Target, a DUF4404 family protein from Chloroflexota: MADYKTLLQQLEGDLSKLAAASLDEDSRELVEGMREDIQDVLSSEAVPGFFSQRLSFFAMEFEADHPQLTALANQVINALSNMGI

Starting nanobody: QVQLVESGGGPVEAGGSLRLSCAASGRAAGILAMAWFRQAPGKEREFLSVLNRLDNSVSIADSVKGRFTMSRDPAKITVYLQMNGLKPEDTAVYYCAAAFYYDEDRAPDPSFYDDWGQGTQVTVSS

The site is mostly helical. On the target, an acidic stretch from D26 to D37 includes L30 and G33, while a second stretch presents Q53, R54, F57 and M60, with F50 on a loop. Numbering runs sequentially along each chain, without an antibody scheme. All structures, and all verdicts on whether binding rises, falls or holds, come from computation rather than measurement.

## Step 1: R53I and Y102L

What happens with R53I in CDR2 and Y102L in CDR3?

Prediction: Binding is much weaker. In the starting design, binder R53 grazes target F57 and M60, and Y102 makes a backbone hydrogen bond with target Q53. The variant has no reliable pose, and this step cannot separate the swaps.

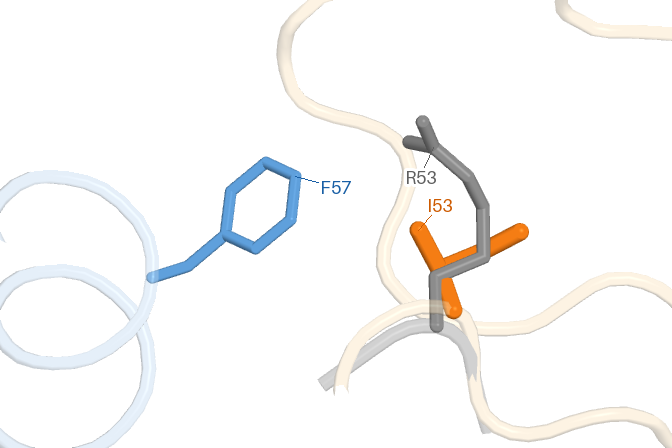
R53I overlaid on the earlier pose near target F57, with the old side chain gray, the new one orange and target residues blue. These views use one predicted model apiece and draw its polar contacts as dashes; the text counts only contacts that most of the models share.

## Step 2: Y101N

How does the smaller, polar side chain of Y101N fare in CDR3?

Prediction: It comes out behind. Y101 rests against target F50, and asparagine may be too short to cover that ring, though the new pose is too uncertain to tell.

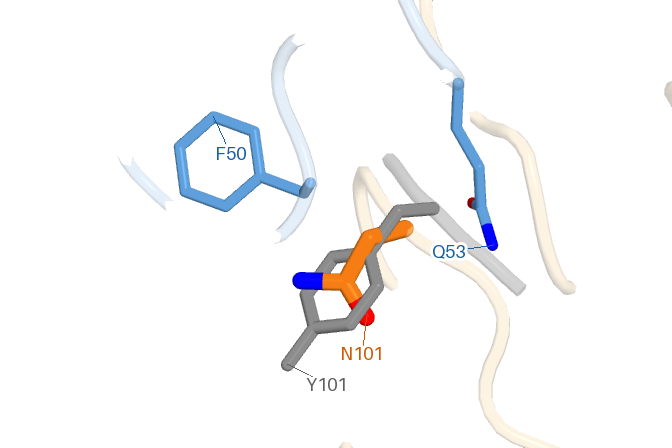
Y101N with target F50 and Q53.

## Step 3: A29Q

What does the longer side chain of A29Q do in CDR1?

Prediction: Binding is essentially unchanged. Like alanine, glutamine lies against target D26, E29 and L30. It adds a backbone hydrogen bond with E29, to no evident benefit, so alanine stays.

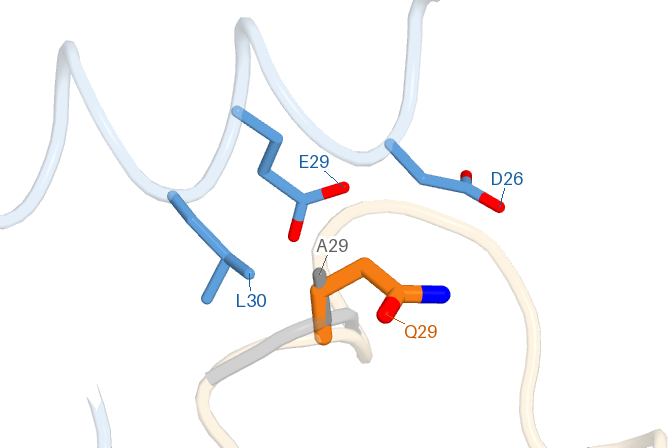
A29Q with target D26, E29 and L30.

## Step 4: R53W and Y102L

What if R53W accompanies Y102L?

Prediction: Binding is sharply reduced. The swaps remove the charged side chain near target F57 and the aromatic residue bonded to target Q53. No dependable pose emerges, and either swap could be responsible.

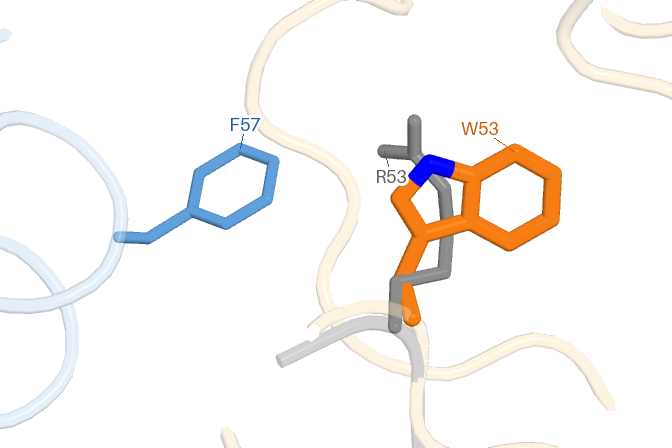
R53W overlaid on the earlier pose near target F57.

## Step 5: R53I

And R53I by itself?

Prediction: This swap alone greatly diminishes binding and leaves the pose uncertain. Arginine's faint contacts with target F57 and M60 do not explain so large a loss; perhaps it supports the binder's loops. Step 1's result therefore need not involve Y102L.

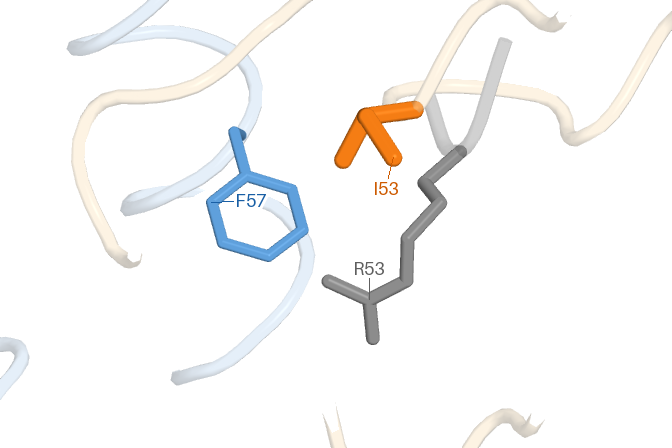
R53I beside target F57.

## Step 6: Y102W

How does a larger ring, Y102W, compare in CDR3?

Prediction: Binding is weaker, with no trustworthy pose. Tyrosine's hydrogen bond to target Q53 involves backbone, but a bulkier side chain might still disturb the loop geometry behind it.

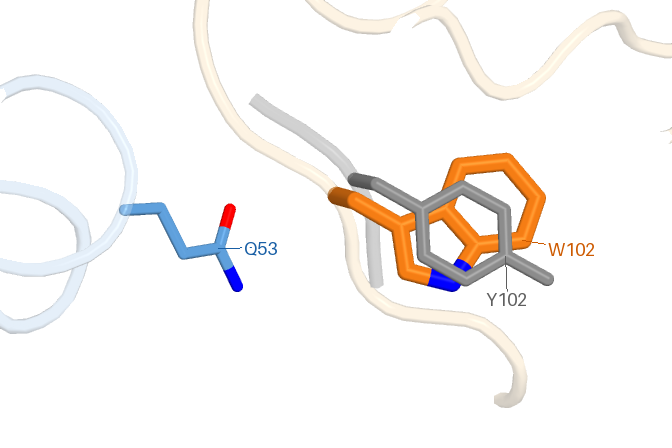
Y102W beside target Q53.

## Step 7: Y101R

What follows from the positive charge of Y101R?

Prediction: Binding is improved, and this becomes the working design. Arginine keeps the contact with target F50, plausibly because its long chain and flat, charged tip suit an aromatic ring.

Elsewhere, binder R27 gains a salt bridge to target E36, binder L54 meets target Q53, and binder D103 reaches F50. Binder G30 loses its backbone hydrogen bond with target R54. The benefit may lie partly in this resettling.

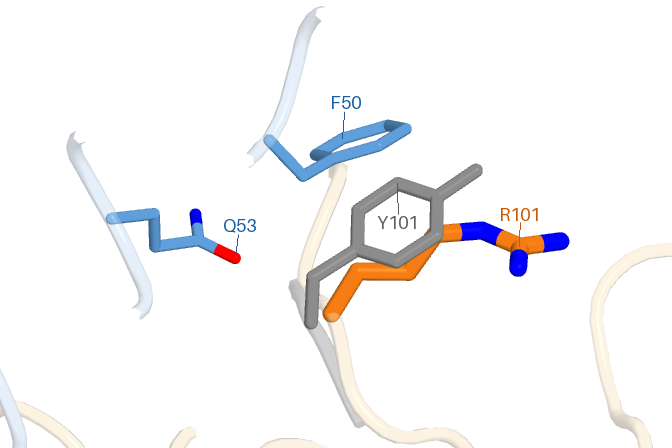
Y101R with target F50 and Q53.

## Step 8: L32G

What happens when L32G removes a CDR1 side chain?

Prediction: The variant falls far behind and has no reliable pose. Leucine sits against target Q53 and F57, so glycine probably leaves a hydrophobic gap and loosens the loop.

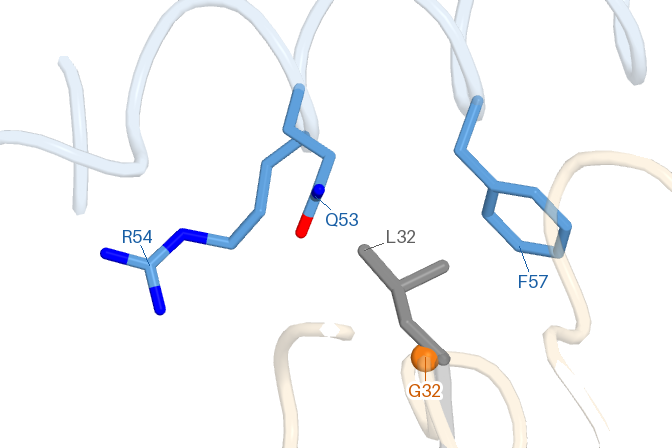
L32G overlaid on the earlier pose with target Q53, R54 and F57.

## Step 9: G30Y

How about adding a ring to CDR1 with G30Y?

Prediction: Binding is reduced. Glycine only brushes target L30 and F57. Tyrosine presses against target G33 and R54 and hydrogen-bonds to D37 and the G33 backbone, with a backbone bond to R54 too. Binder D103, however, loses target F50. The ring may shift the binder at a cost its new contacts cannot repay.

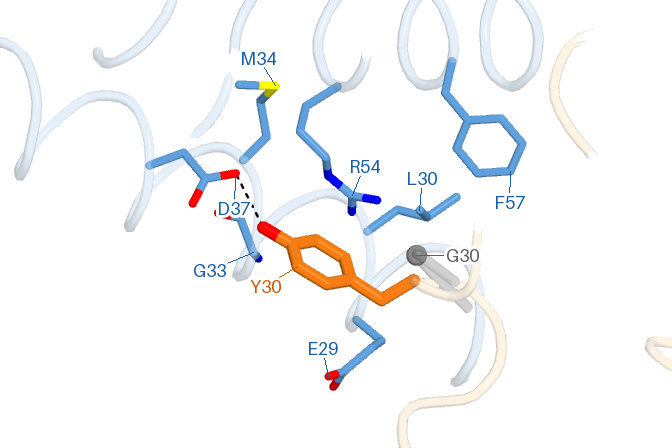
G30Y among target residues including L30, G33, D37, R54 and F57.

## Step 10: A29P

What does A29P do to CDR1?

Prediction: Binding is stronger, and proline joins the working design. It touches the same target residues as alanine: D26, E29 and L30. Since its partners are unchanged, the gain may come from proline holding the loop in a suitable shape.

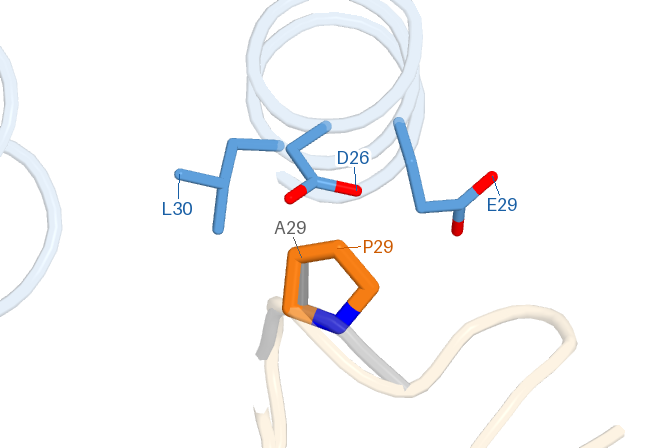
A29P with target D26, E29 and L30.

## Step 11: R53I and L54M

How do R53I and L54M fare together in CDR2?

Prediction: Binding drops steeply. In the working design, binder R53 leans on target F57, and binder L54 on target Q53 and F57. The variant cannot be placed reliably. R53I is already costly alone, so methionine's effect remains unknown.

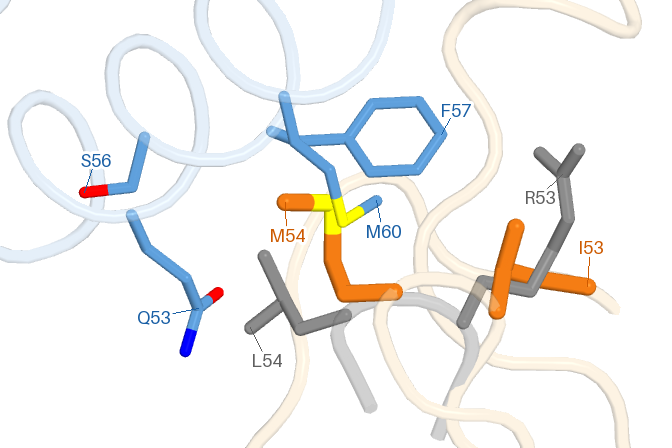
L54M and R53I overlaid on the earlier pose with target Q53, S56, F57 and M60.

## Step 12: L32Y

What about an aromatic side chain, L32Y?

Prediction: Binding is much reduced, with no dependable pose. Leucine now nestles among target Q53, R54 and F57, where a long, rigid ring may not fit.

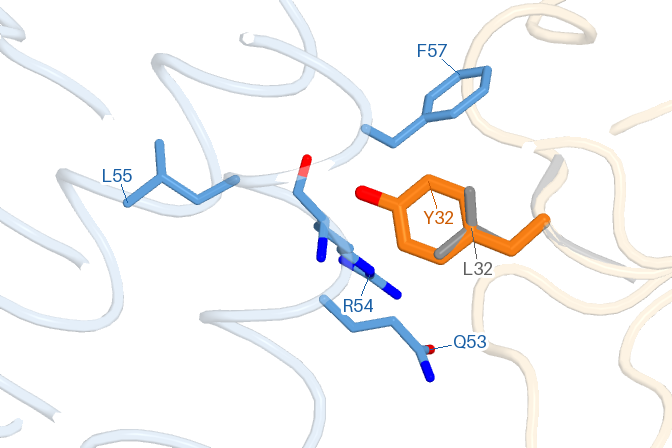
L32Y overlaid on the earlier pose with target Q53, R54, L55 and F57.

## Step 13: R27Y

What is the effect of R27Y in CDR1?

Prediction: It comes out far behind, and its pose is uncertain. Arginine lies along target E29 and forms salt bridges with E29 and E36. Neutral tyrosine cannot pair with those charges, which likely explains the loss.

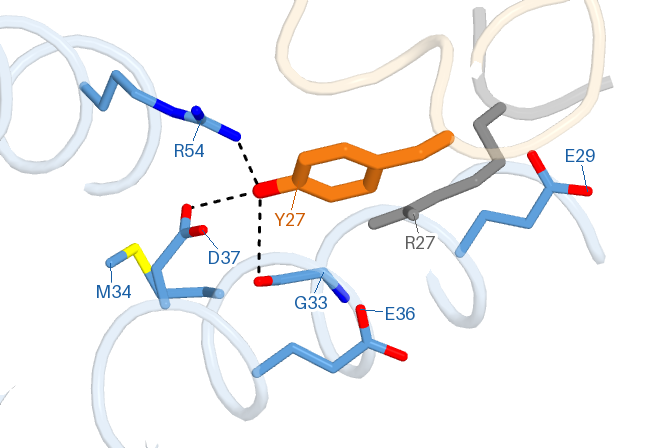
R27Y among target residues including E29, G33, E36 and D37.

## Step 14: L32F

Does L32F, a ring without a hydroxyl, behave differently from L32Y?

Prediction: Binding is again far weaker than in the working design, with no reliable pose. Glycine, tyrosine and phenylalanine all fare badly, suggesting that the space by target Q53, R54 and F57 selects for leucine's size and shape.

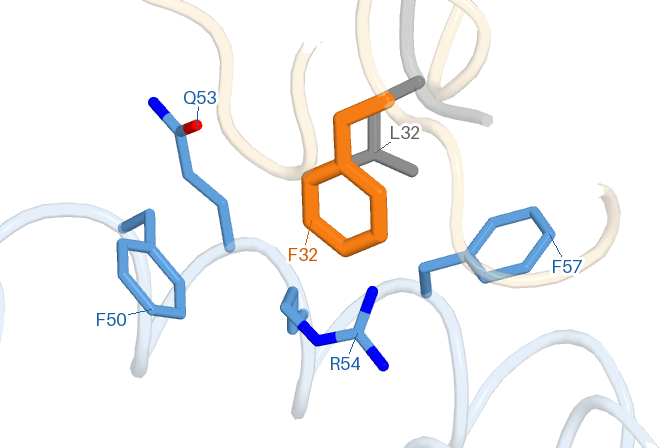
L32F with target F50, Q53, R54 and F57.

## Step 15: P29L and I31A

What comes of pairing P29L with I31A in CDR1?

Prediction: The pair strongly diminishes binding. Leucine keeps target D26 and E29 but loses target L30, while position 31 still only skims target F57. Binder R27 lets go of E29, and binder F100 trades its backbone hydrogen bond with target R54 for packing.

New contacts, from binder G30 to target R54 and binder L54 to target S56, do not compensate. The loop may have shifted through either swap.

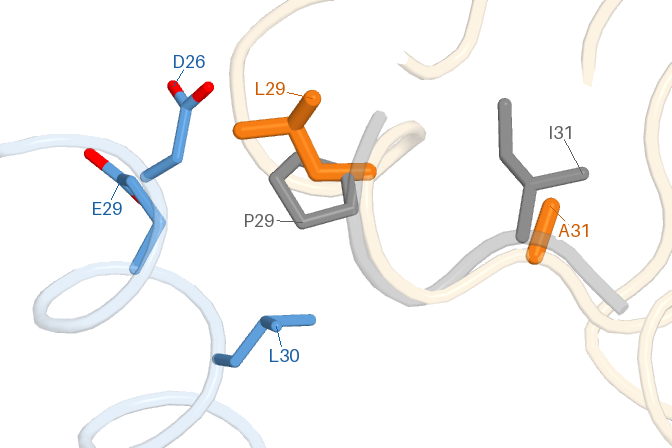
P29L and I31A with target D26, E29 and L30.

## Step 16: L54S

How does a small polar residue, L54S, do in CDR2?

Prediction: Binding is greatly reduced. Leucine lies against target Q53 and F57, whereas serine hardly reaches F57 and M60. Losing hydrophobic cover over F57 is the likely cost.

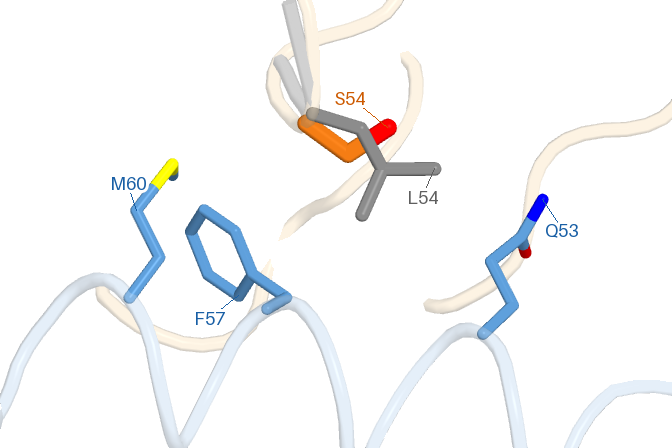
L54S with target Q53, F57 and M60.

## Step 17: G30L and F100R

What happens with G30L in CDR1 and F100R in CDR3?

Prediction: Together they boost binding, and both enter the working design. Where glycine just grazes target L30, leucine packs against it and G33. Arginine keeps phenylalanine's backbone hydrogen bond with target R54, adds packing there and forms a salt bridge with target D37.

These gains apparently outweigh the nearby like charge of R54 and binder R27's lost packing on target E29. Neither swap can be credited alone.

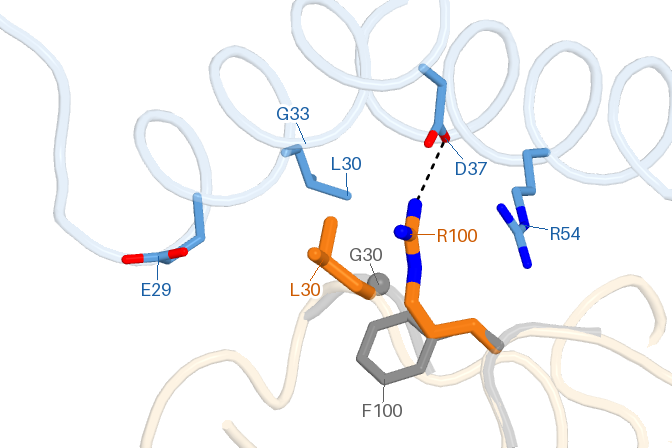
F100R and G30L with target E29, L30, G33, D37 and R54.

## Step 18: R101Y

What if R101Y restores the original tyrosine?

Prediction: Binding is far weaker. Tyrosine touches target R54 as well as F50. Binder L30 gains a backbone hydrogen bond with R54 and binder L54 meets target S56, but binder L32 and R100 stop packing on R54. As in step 7, position 101 seems to influence how the wider interface sits.

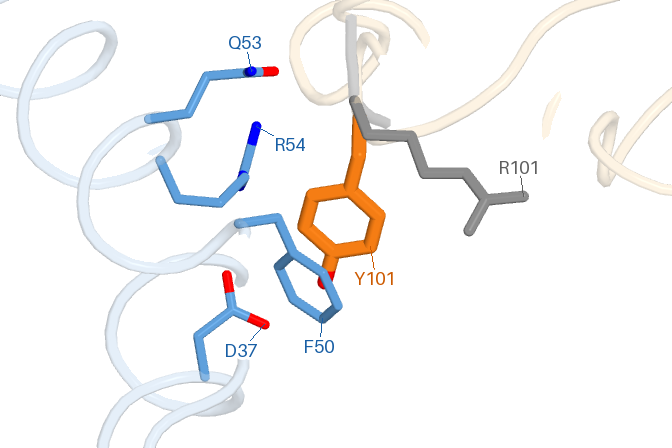
R101Y with target D37, F50, Q53 and R54.

## The overall best

The best design comes from step 17 and carries A29P, G30L, F100R and Y101R. Its modelled interface is confident, and its predicted binding is far stronger than at the start.

Final nanobody: QVQLVESGGGPVEAGGSLRLSCAASGRAPLILAMAWFRQAPGKEREFLSVLNRLDNSVSIADSVKGRFTMSRDPAKITVYLQMNGLKPEDTAVYYCAAARRYDEDRAPDPSFYDDWGQGTQVTVSS

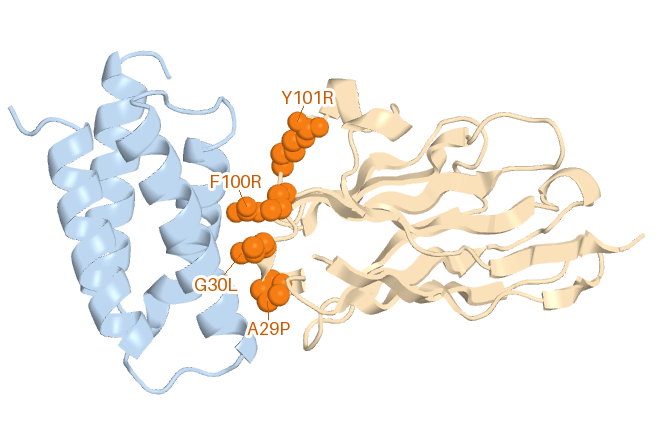
The final complex, with the target pale blue, the binder pale orange and side chains that differ from the start as orange spheres.

## What this target wants

The predictions favor positive charge facing the acidic stretch: binder R27 pairs with target E29 and E36, and R100 with target D37. Nearby they favor proline at binder position 29 and, tested only alongside R100, leucine at 30.

Around target F57 and Q53, they favor leucines at binder positions 32 and 54, with arginine kept at 53. In CDR3, arginine at 101 is preferred against target F50, which binder D103 also touches, while Y102 holds a backbone hydrogen bond with Q53.

They disfavor shrinking the binder's leucine at 32 or 54, rings at 32, tyrosine at 27 or 30, isoleucine at 53, asparagine or tyrosine at 101, and tryptophan at 102. Extra contacts alone do not ensure stronger predicted binding: they seem to help only when the rest of the interface stays well seated.